Scientist: Which surface does this 77-residue minibinder cover on its target, a DUF3016 domain-containing protein from Alteromonadaceae?

The target sequence is: MKTLLAIMTLSALTVGGLAQASAEAEITWHEPENYTDIRAANESRSKFRERTTKQLQEYIVELSESLPEGYKLMMTVRDLDLAGQVWPGSFVGLHSASDVRLIKRIDIPRMTFDYQLLDDQGQTLKQEENVKLKDMSFQDRHNPFFDSEVLRYEKNMLKQWFTDTFGEYQVKDKE

The starting binder is: GLEELRRRASRVARRMNARVLSLKRDEDEGSYDVILEDRVEGDRIIVRFYVKRAEDVPENVRLAILLAAYVRRLEQQ

Computed backbone of the complex, before any changes:
Amino acid sequence: MKTLLAIMTLSALTVGGLAQASAEAEITWHEPENYTDIRAANESRSKFRERTTKQLQEYIVELSESLPEGYKLMMTVRDLDLAGQVWPGSFVGLHSASDVRLIKRIDIPRMTFDYQLLDDQGQTLKQEENVKLKDMSFQDRHNPFFDSEVLRYEKNMLKQWFTDTFGEYQVKDKE
Amino acid sequence: GLEELRRRASRVARRMNARVLSLKRDEDEGSYDVILEDRVEGDRIIVRFYVKRAEDVPENVRLAILLAAYVRRLEQQ
Repeated sequence: MKTLLAIMTLSALTVGGLAQASAEAEITWHEPENYTDIRAANESRSKFRERTTKQLQEYIVELSESLPEGYKLMMTVRDLDLAGQVWPGSFVGLHSASDVRLIKRIDIPRMTFDYQLLDDQGQTLKQEENVKLKDMSFQDRHNPFFDSEVLRYEKNMLKQWFTDTFGEYQVKDKE
Repeated sequence: GLEELRRRASRVARRMNARVLSLKRDEDEGSYDVILEDRVEGDRIIVRFYVKRAEDVPENVRLAILLAAYVRRLEQQ
């Protein structure tokens, strides 16, 4: 019955130590049903859009954790063009209803958004409207995401943009 | 299951000189997510599709082979 005493000691220290908040990110997805390419291959279009925007939002939140406590990144996404293209199964001789996403070198990912970065005093550090992000080398340059990652190309594009744009503010680079 | 899917996908991919990059279950759709890599004239093509059950693999893997061949023909036009 020694376990209960150890748990109480550790729990008290852990709770107190995790009160620190990292930077926040708030993302608005403007009319994602009208984006250039957020098309499902084998699920409802609305469900795919919800999952895709959620996963990208979660990744941007993760990237923002490298910014100082109290900073806030605000973004409005106005367009998304996923890497690759969806081909209808029937068009390529498939007799099932399943579509296929083909990702070729020319089918680069793209994203259009506004952003604003605020410091812990609420002052604007950087902002830009109508950023037209694209990854011309998405199949050639280093990609740290597993091949099984659904959005590996879009995440890698965002990671590069985030580092290029906010690298001077990032806390504790991995050295 | 997933191991039978992997064996079937790998066998067909070898005949095409393609690679199976990923086989995993999509819990939200109750399907298997299949990712193949094919190379056409030095260009890398990633092919992604879904199957609902492992027993669907032979038909869907066969369709992936046909799709890869079709893509090559379009690019040579």

Colleague: It covers an exposed strand edge and the loops around it. The binder's third strand pairs with that edge, its I46 and R48 making backbone hydrogen bonds to target I103 and R101. Every structure and binding outcome here is computed rather than measured.

Scientist: How do you rate R44P+V47I as a change to binding?

Colleague: Beneficial, the predictions say. Binder R44, in a loop, only grazes the target near K104 and R105, whereas proline rests against target Q139 and makes a backbone hydrogen bond to it. On the third strand, isoleucine keeps valine's contact with target L102 and offers more hydrophobic surface. Either substitution could be responsible, and both enter the running best.

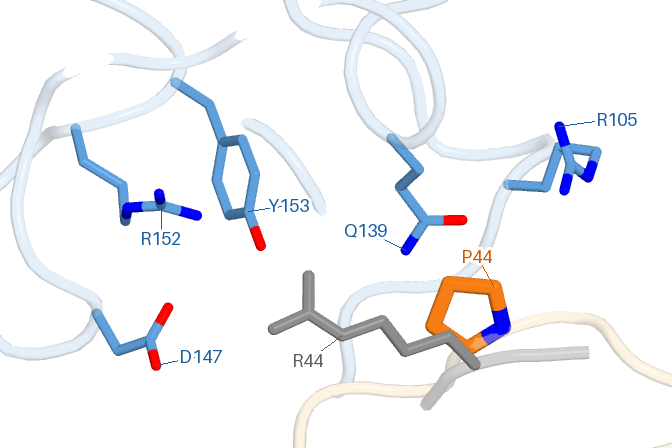
Binder R44P near target R105, Q139 and Y153, with the old side chain gray, the new one orange and target residues blue. Dashes in these pictures mark polar contacts in a single prediction; the description keeps to bonds found in a majority of the models.

Scientist: Is I47A an upgrade?

Colleague: No, a predicted downgrade. Isoleucine on the third strand lies against target L102, while alanine scarcely reaches it. This single substitution suggests that the position needs hydrophobic bulk, so I47 stays.

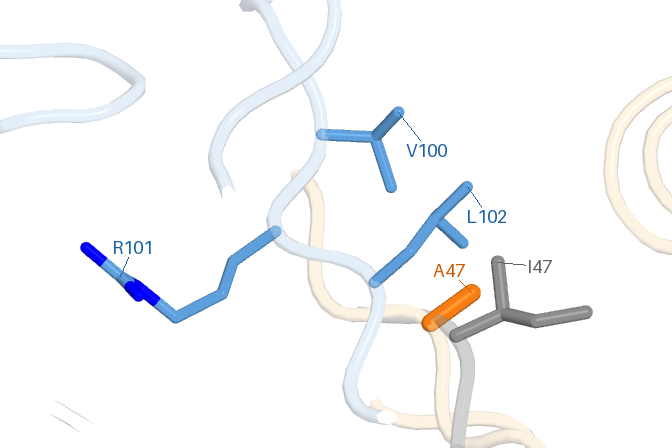
Binder I47A beside target V100, R101 and L102.

Scientist: Does binding go down after D28E+D43E?

Colleague: No, it is expected to stay level. Both binder loop residues lengthen but remain negative. E28 gains a salt bridge to target K47, where aspartate has no steady partner, and E43 keeps the bridge to target R105 while leaning against it. Exposed charge pairs compete with water, which may explain why they add little. The running best stands.

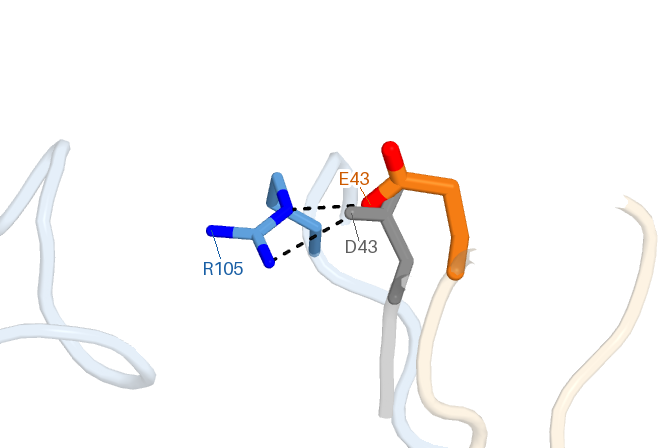
Binder D43E beside target R105.

Scientist: Is D43Q+I45F an improvement over the running best?

Colleague: No, it is modelled as on par. Glutamine trades the loop's salt bridge with target R105 for a hydrogen bond, and phenylalanine on the third strand lies against target K104, as isoleucine does. Each position keeps its partner, and neither substitution is retained.

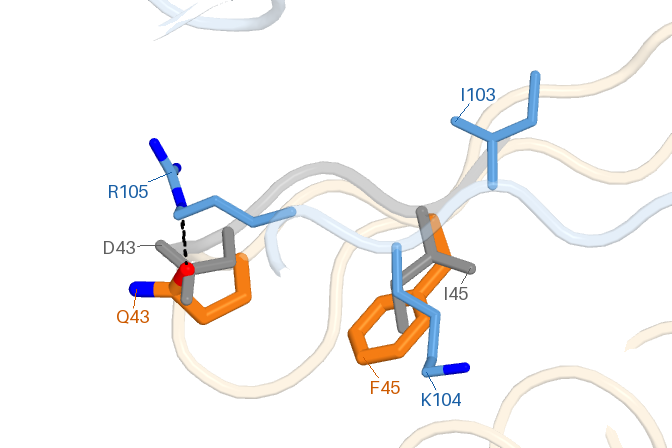
Binder I45F+D43Q with target I103, K104 and R105.

Scientist: What is your verdict on D33L: a help, a hindrance or neither?

Colleague: A large help, by prediction. Aspartate on the binder's second strand has no steady target contact, and even leucine only brushes target S148 and V150. However, binder R48 now lies along target R101, despite their like charges, and hydrogen-bonds to the backbone of target V150. Perhaps removing the negative charge frees that arginine, or avoids the cost of shielding a carboxylate from water. D33L joins the running best.

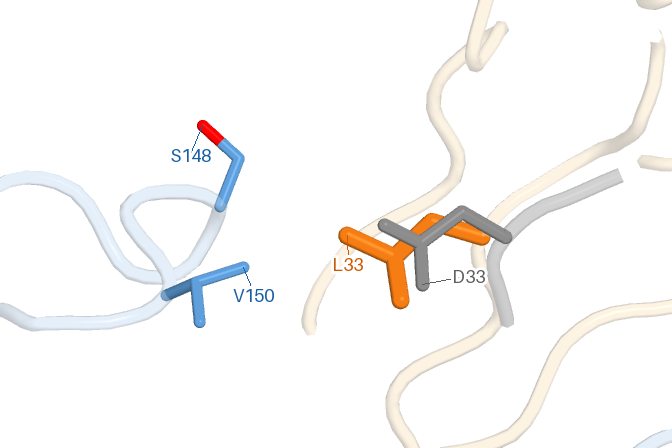
Binder D33L near target S148 and V150.

Scientist: What is the net effect of E29R+D43Q?

Colleague: No net effect on computed binding. Binder E29, in a loop, forms a salt bridge with target K47 but sits near the negative target E43. Arginine bridges to that glutamate and touches target N42, but approaches the positive target R51, so attraction still comes with repulsion. Binder Q43 gives up the bridge to target R105. The design is set aside.

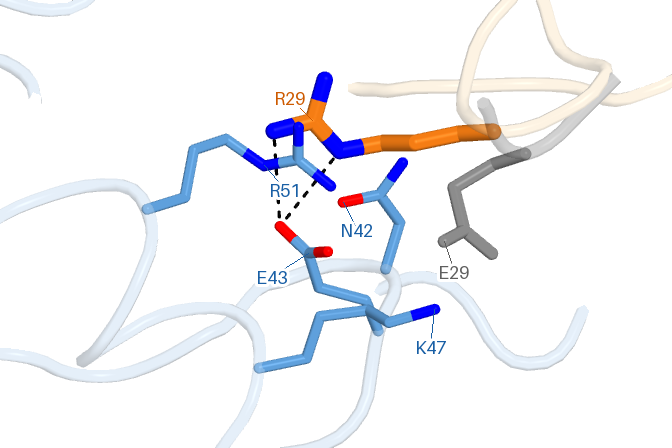
Binder E29R among target N42, E43, K47 and R51.

Scientist: How do you rate F49K+N60D?

Colleague: Strongly beneficial, in the predictions. Phenylalanine on the third strand touches target A97 and V100. Lysine keeps V100, reaches target L94 and hydrogen-bonds to target S98, a mixed environment that suits a hydrocarbon stem with a polar tip. On the binder's second helix, D60 also meets L94, where asparagine has no steady contact. The gain comes despite binder Y50 losing its backbone pairing with S98. Neither substitution can take sole credit, and both are carried forward.

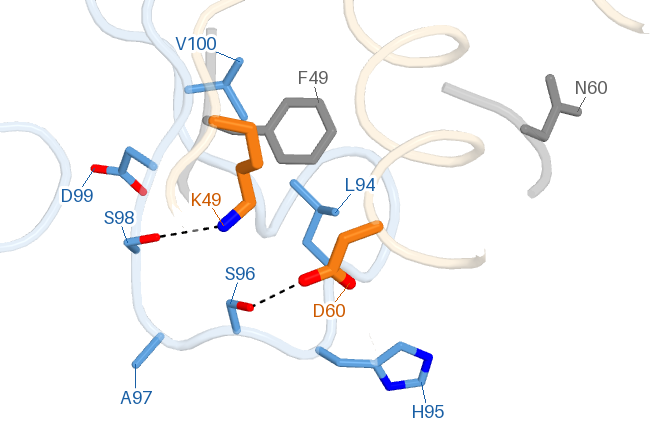
Binder F49K+N60D beside the target stretch from L94 to V100.

Scientist: Is S31T+K52R an upgrade?

Colleague: No, more of a sidegrade as modelled. These are conservative changes in binder loops, and neither position holds a steady target contact before or after. The running best is unchanged.

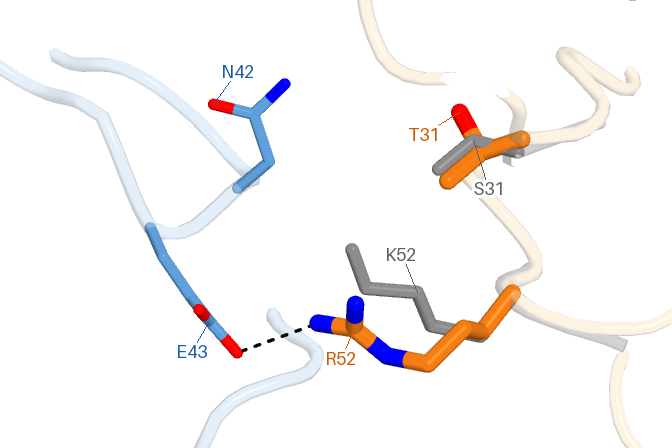
Binder S31T+K52R with target N42 and E43.

Scientist: Does binding drop with S31A+L66E?

Colleague: No, predicted binding holds level. Alanine skims target N42 from a loop where serine has no lasting contact. On the second helix, leucine and glutamate alike only graze target V92, so the new charge probably stays in water. Neither is kept.

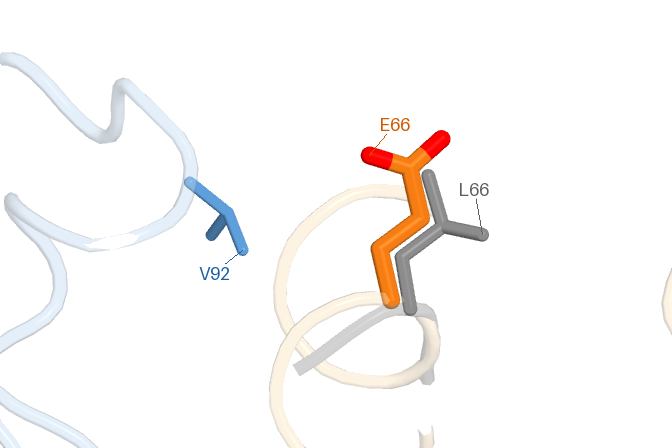
Binder L66E near target V92.

Scientist: Does K49A+Y50T improve on the running best?

Colleague: No, it is computed to be on par. On the third strand, alanine keeps target V100 but loses lysine's contacts with target L94 and S98. Tyrosine rests on target N42 and makes a backbone hydrogen bond to S98, whereas threonine makes one to N42. Lysine's extra contacts therefore look dispensable, unless threonine compensates for them. The binder keeps K49 and Y50.

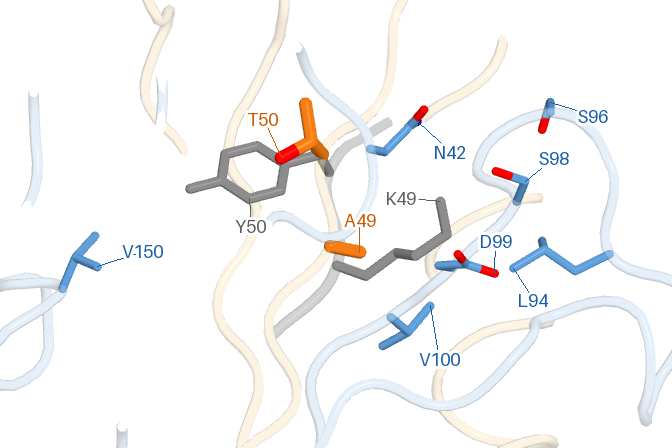
Binder K49A+Y50T with target N42, L94, S98 and V100.

Scientist: Is D28T+D43P a help, a hindrance or neither?

Colleague: Neither, going by the predictions. Threonine gives up the salt bridge from binder D28 to target R51. Proline settles against target R105, which binder D43 hardly reaches in the running best. These loop positions again seem tolerant, and the design is not taken forward.

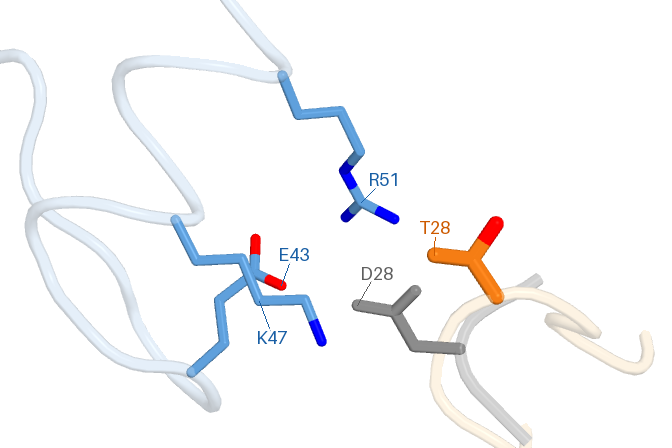
Binder D28T near target E43, K47 and R51.

Scientist: What is the net effect of K49F+E59S?

Colleague: A large net loss in predicted binding. Phenylalanine keeps target V100 but loses lysine's contacts with target L94 and S98. Binder Y50 regains its backbone pairing with S98, while binder K24, I45 and D60 lose touch with target S148, L102 and L94, respectively. Position 59, on the second helix, has no steady contact either way, so suspicion falls on phenylalanine, although it is not tested alone. Since the design with alanine at 49 holds level, a poorly fitting ring is a likelier cause than the missing lysine. Both substitutions are dropped.

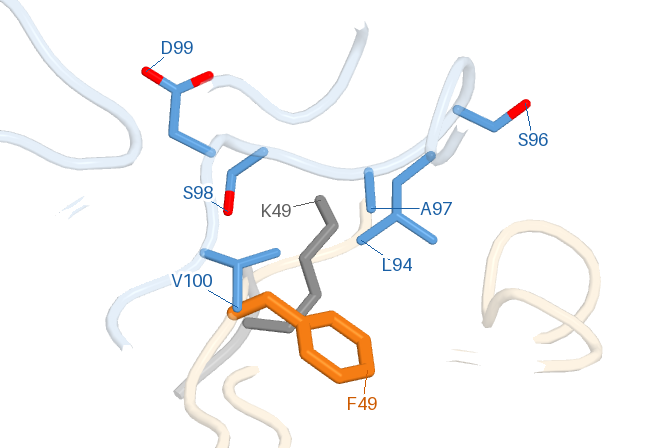
Binder K49F beside target L94, A97, S98 and V100.

Scientist: How would you rate R48A?

Colleague: Harmful, as computed. Alanine preserves the third strand's backbone pairing with target R101 but loses arginine's packing against target R101 and V150, along with its hydrogen bond to the V150 backbone. Binder D28, Y50 and D60 also lose contacts. Arginine's reach apparently outweighs the cost of a neighbouring positive charge, and R48 stays.

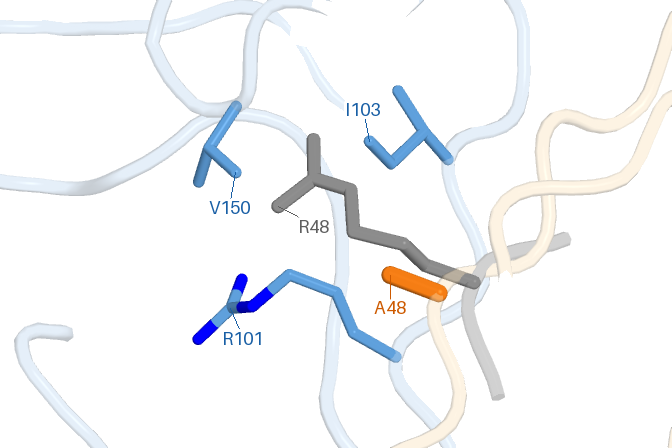
Binder R48A with target R101, I103 and V150.

Scientist: Would N17G be an upgrade?

Colleague: No, an expected sidegrade. Neither asparagine nor glycine engages the target from this binder loop. Contacts shift around binder R48 and Y50 without evident consequence, and the running best keeps N17.

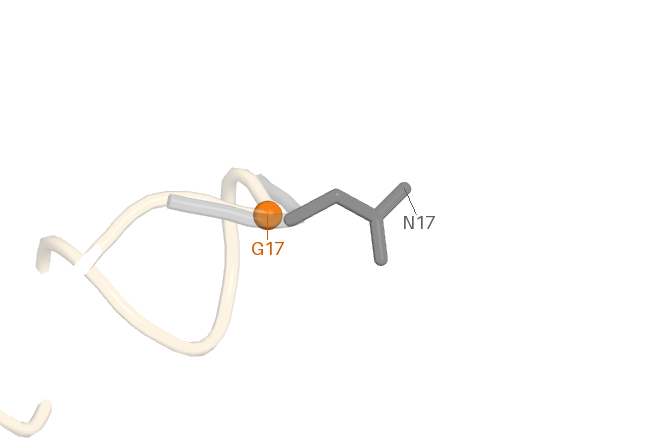
Binder N17G, with no target residue close enough to be drawn.

Scientist: Does binding go down with I35R+Y50H?

Colleague: Yes, it is predicted to go down. Isoleucine on the second strand sits against target S148. Arginine instead meets target D147 and hydrogen-bonds to its backbone, but comes near the positive target R152. On the third strand, histidine exchanges tyrosine's contacts with target N42 and S98 for hydrogen bonds to target N42 and E43. Binder L21 and K49 also part from target D147 and L94. Repulsion and lost packing may outweigh the new hydrogen bonds, but neither substitution can be blamed alone, and neither is kept.

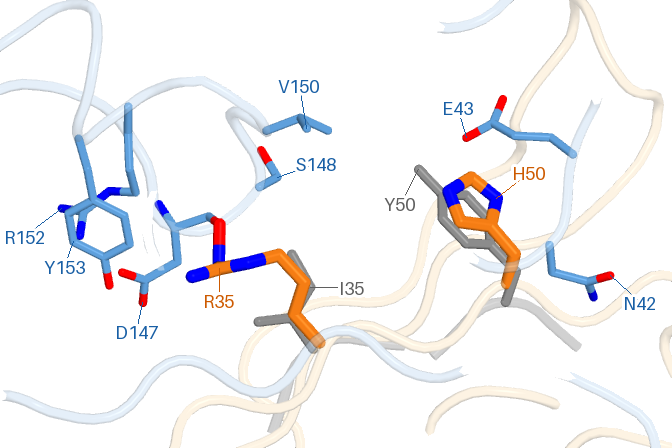
Binder I35R+Y50H with target N42, E43, D147, S148 and R152.

Scientist: Which design ranks highest overall?

Colleague: The one carrying D33L+R44P+V47I+F49K+N60D. Its predicted binding is far better than that of the start, and its interface is modelled with confidence.

Its sequence is: GLEELRRRASRVARRMNARVLSLKRDEDEGSYLVILEDRVEGDPIIIRKYVKRAEDVPEDVRLAILLAAYVRRLEQQ

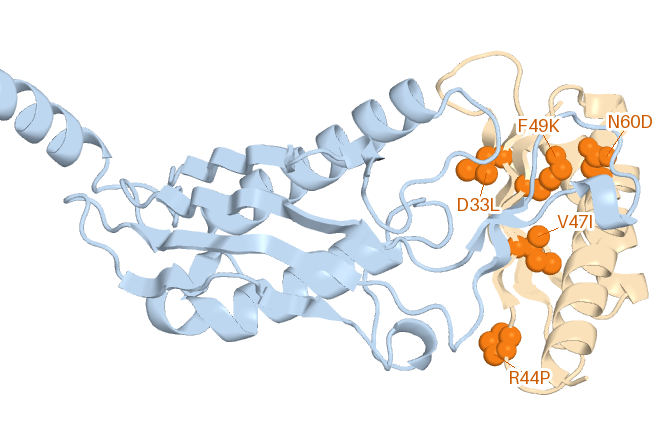
The whole final complex, with the target pale blue, the binder pale orange and side chains that differ from the start as orange spheres.

Scientist: What does this target want from a binder?

Colleague: The predictions favor a strand paired with target R101 and I103 through binder I46 and R48. That strand does best with a substantial hydrophobic side chain at 47, against target L102, and arginine at 48, reaching target V150. Nearby, leucine is much preferred to aspartate at binder position 33. The binder's second helix covers target W87, F91, V92 and L94 with L63, L67, Y70 and V71, though no substitution tests those positions. Beside the target's L94 loop, binder K49 with D60 is favored, and alanine at 49 is tolerated alongside T50.

The predictions argue against trimming binder 47 or 48 to alanine, against I35R+Y50H, and probably against phenylalanine at 49. Rearranging salt bridges from binder loop positions 28, 29 and 43 makes little computed difference.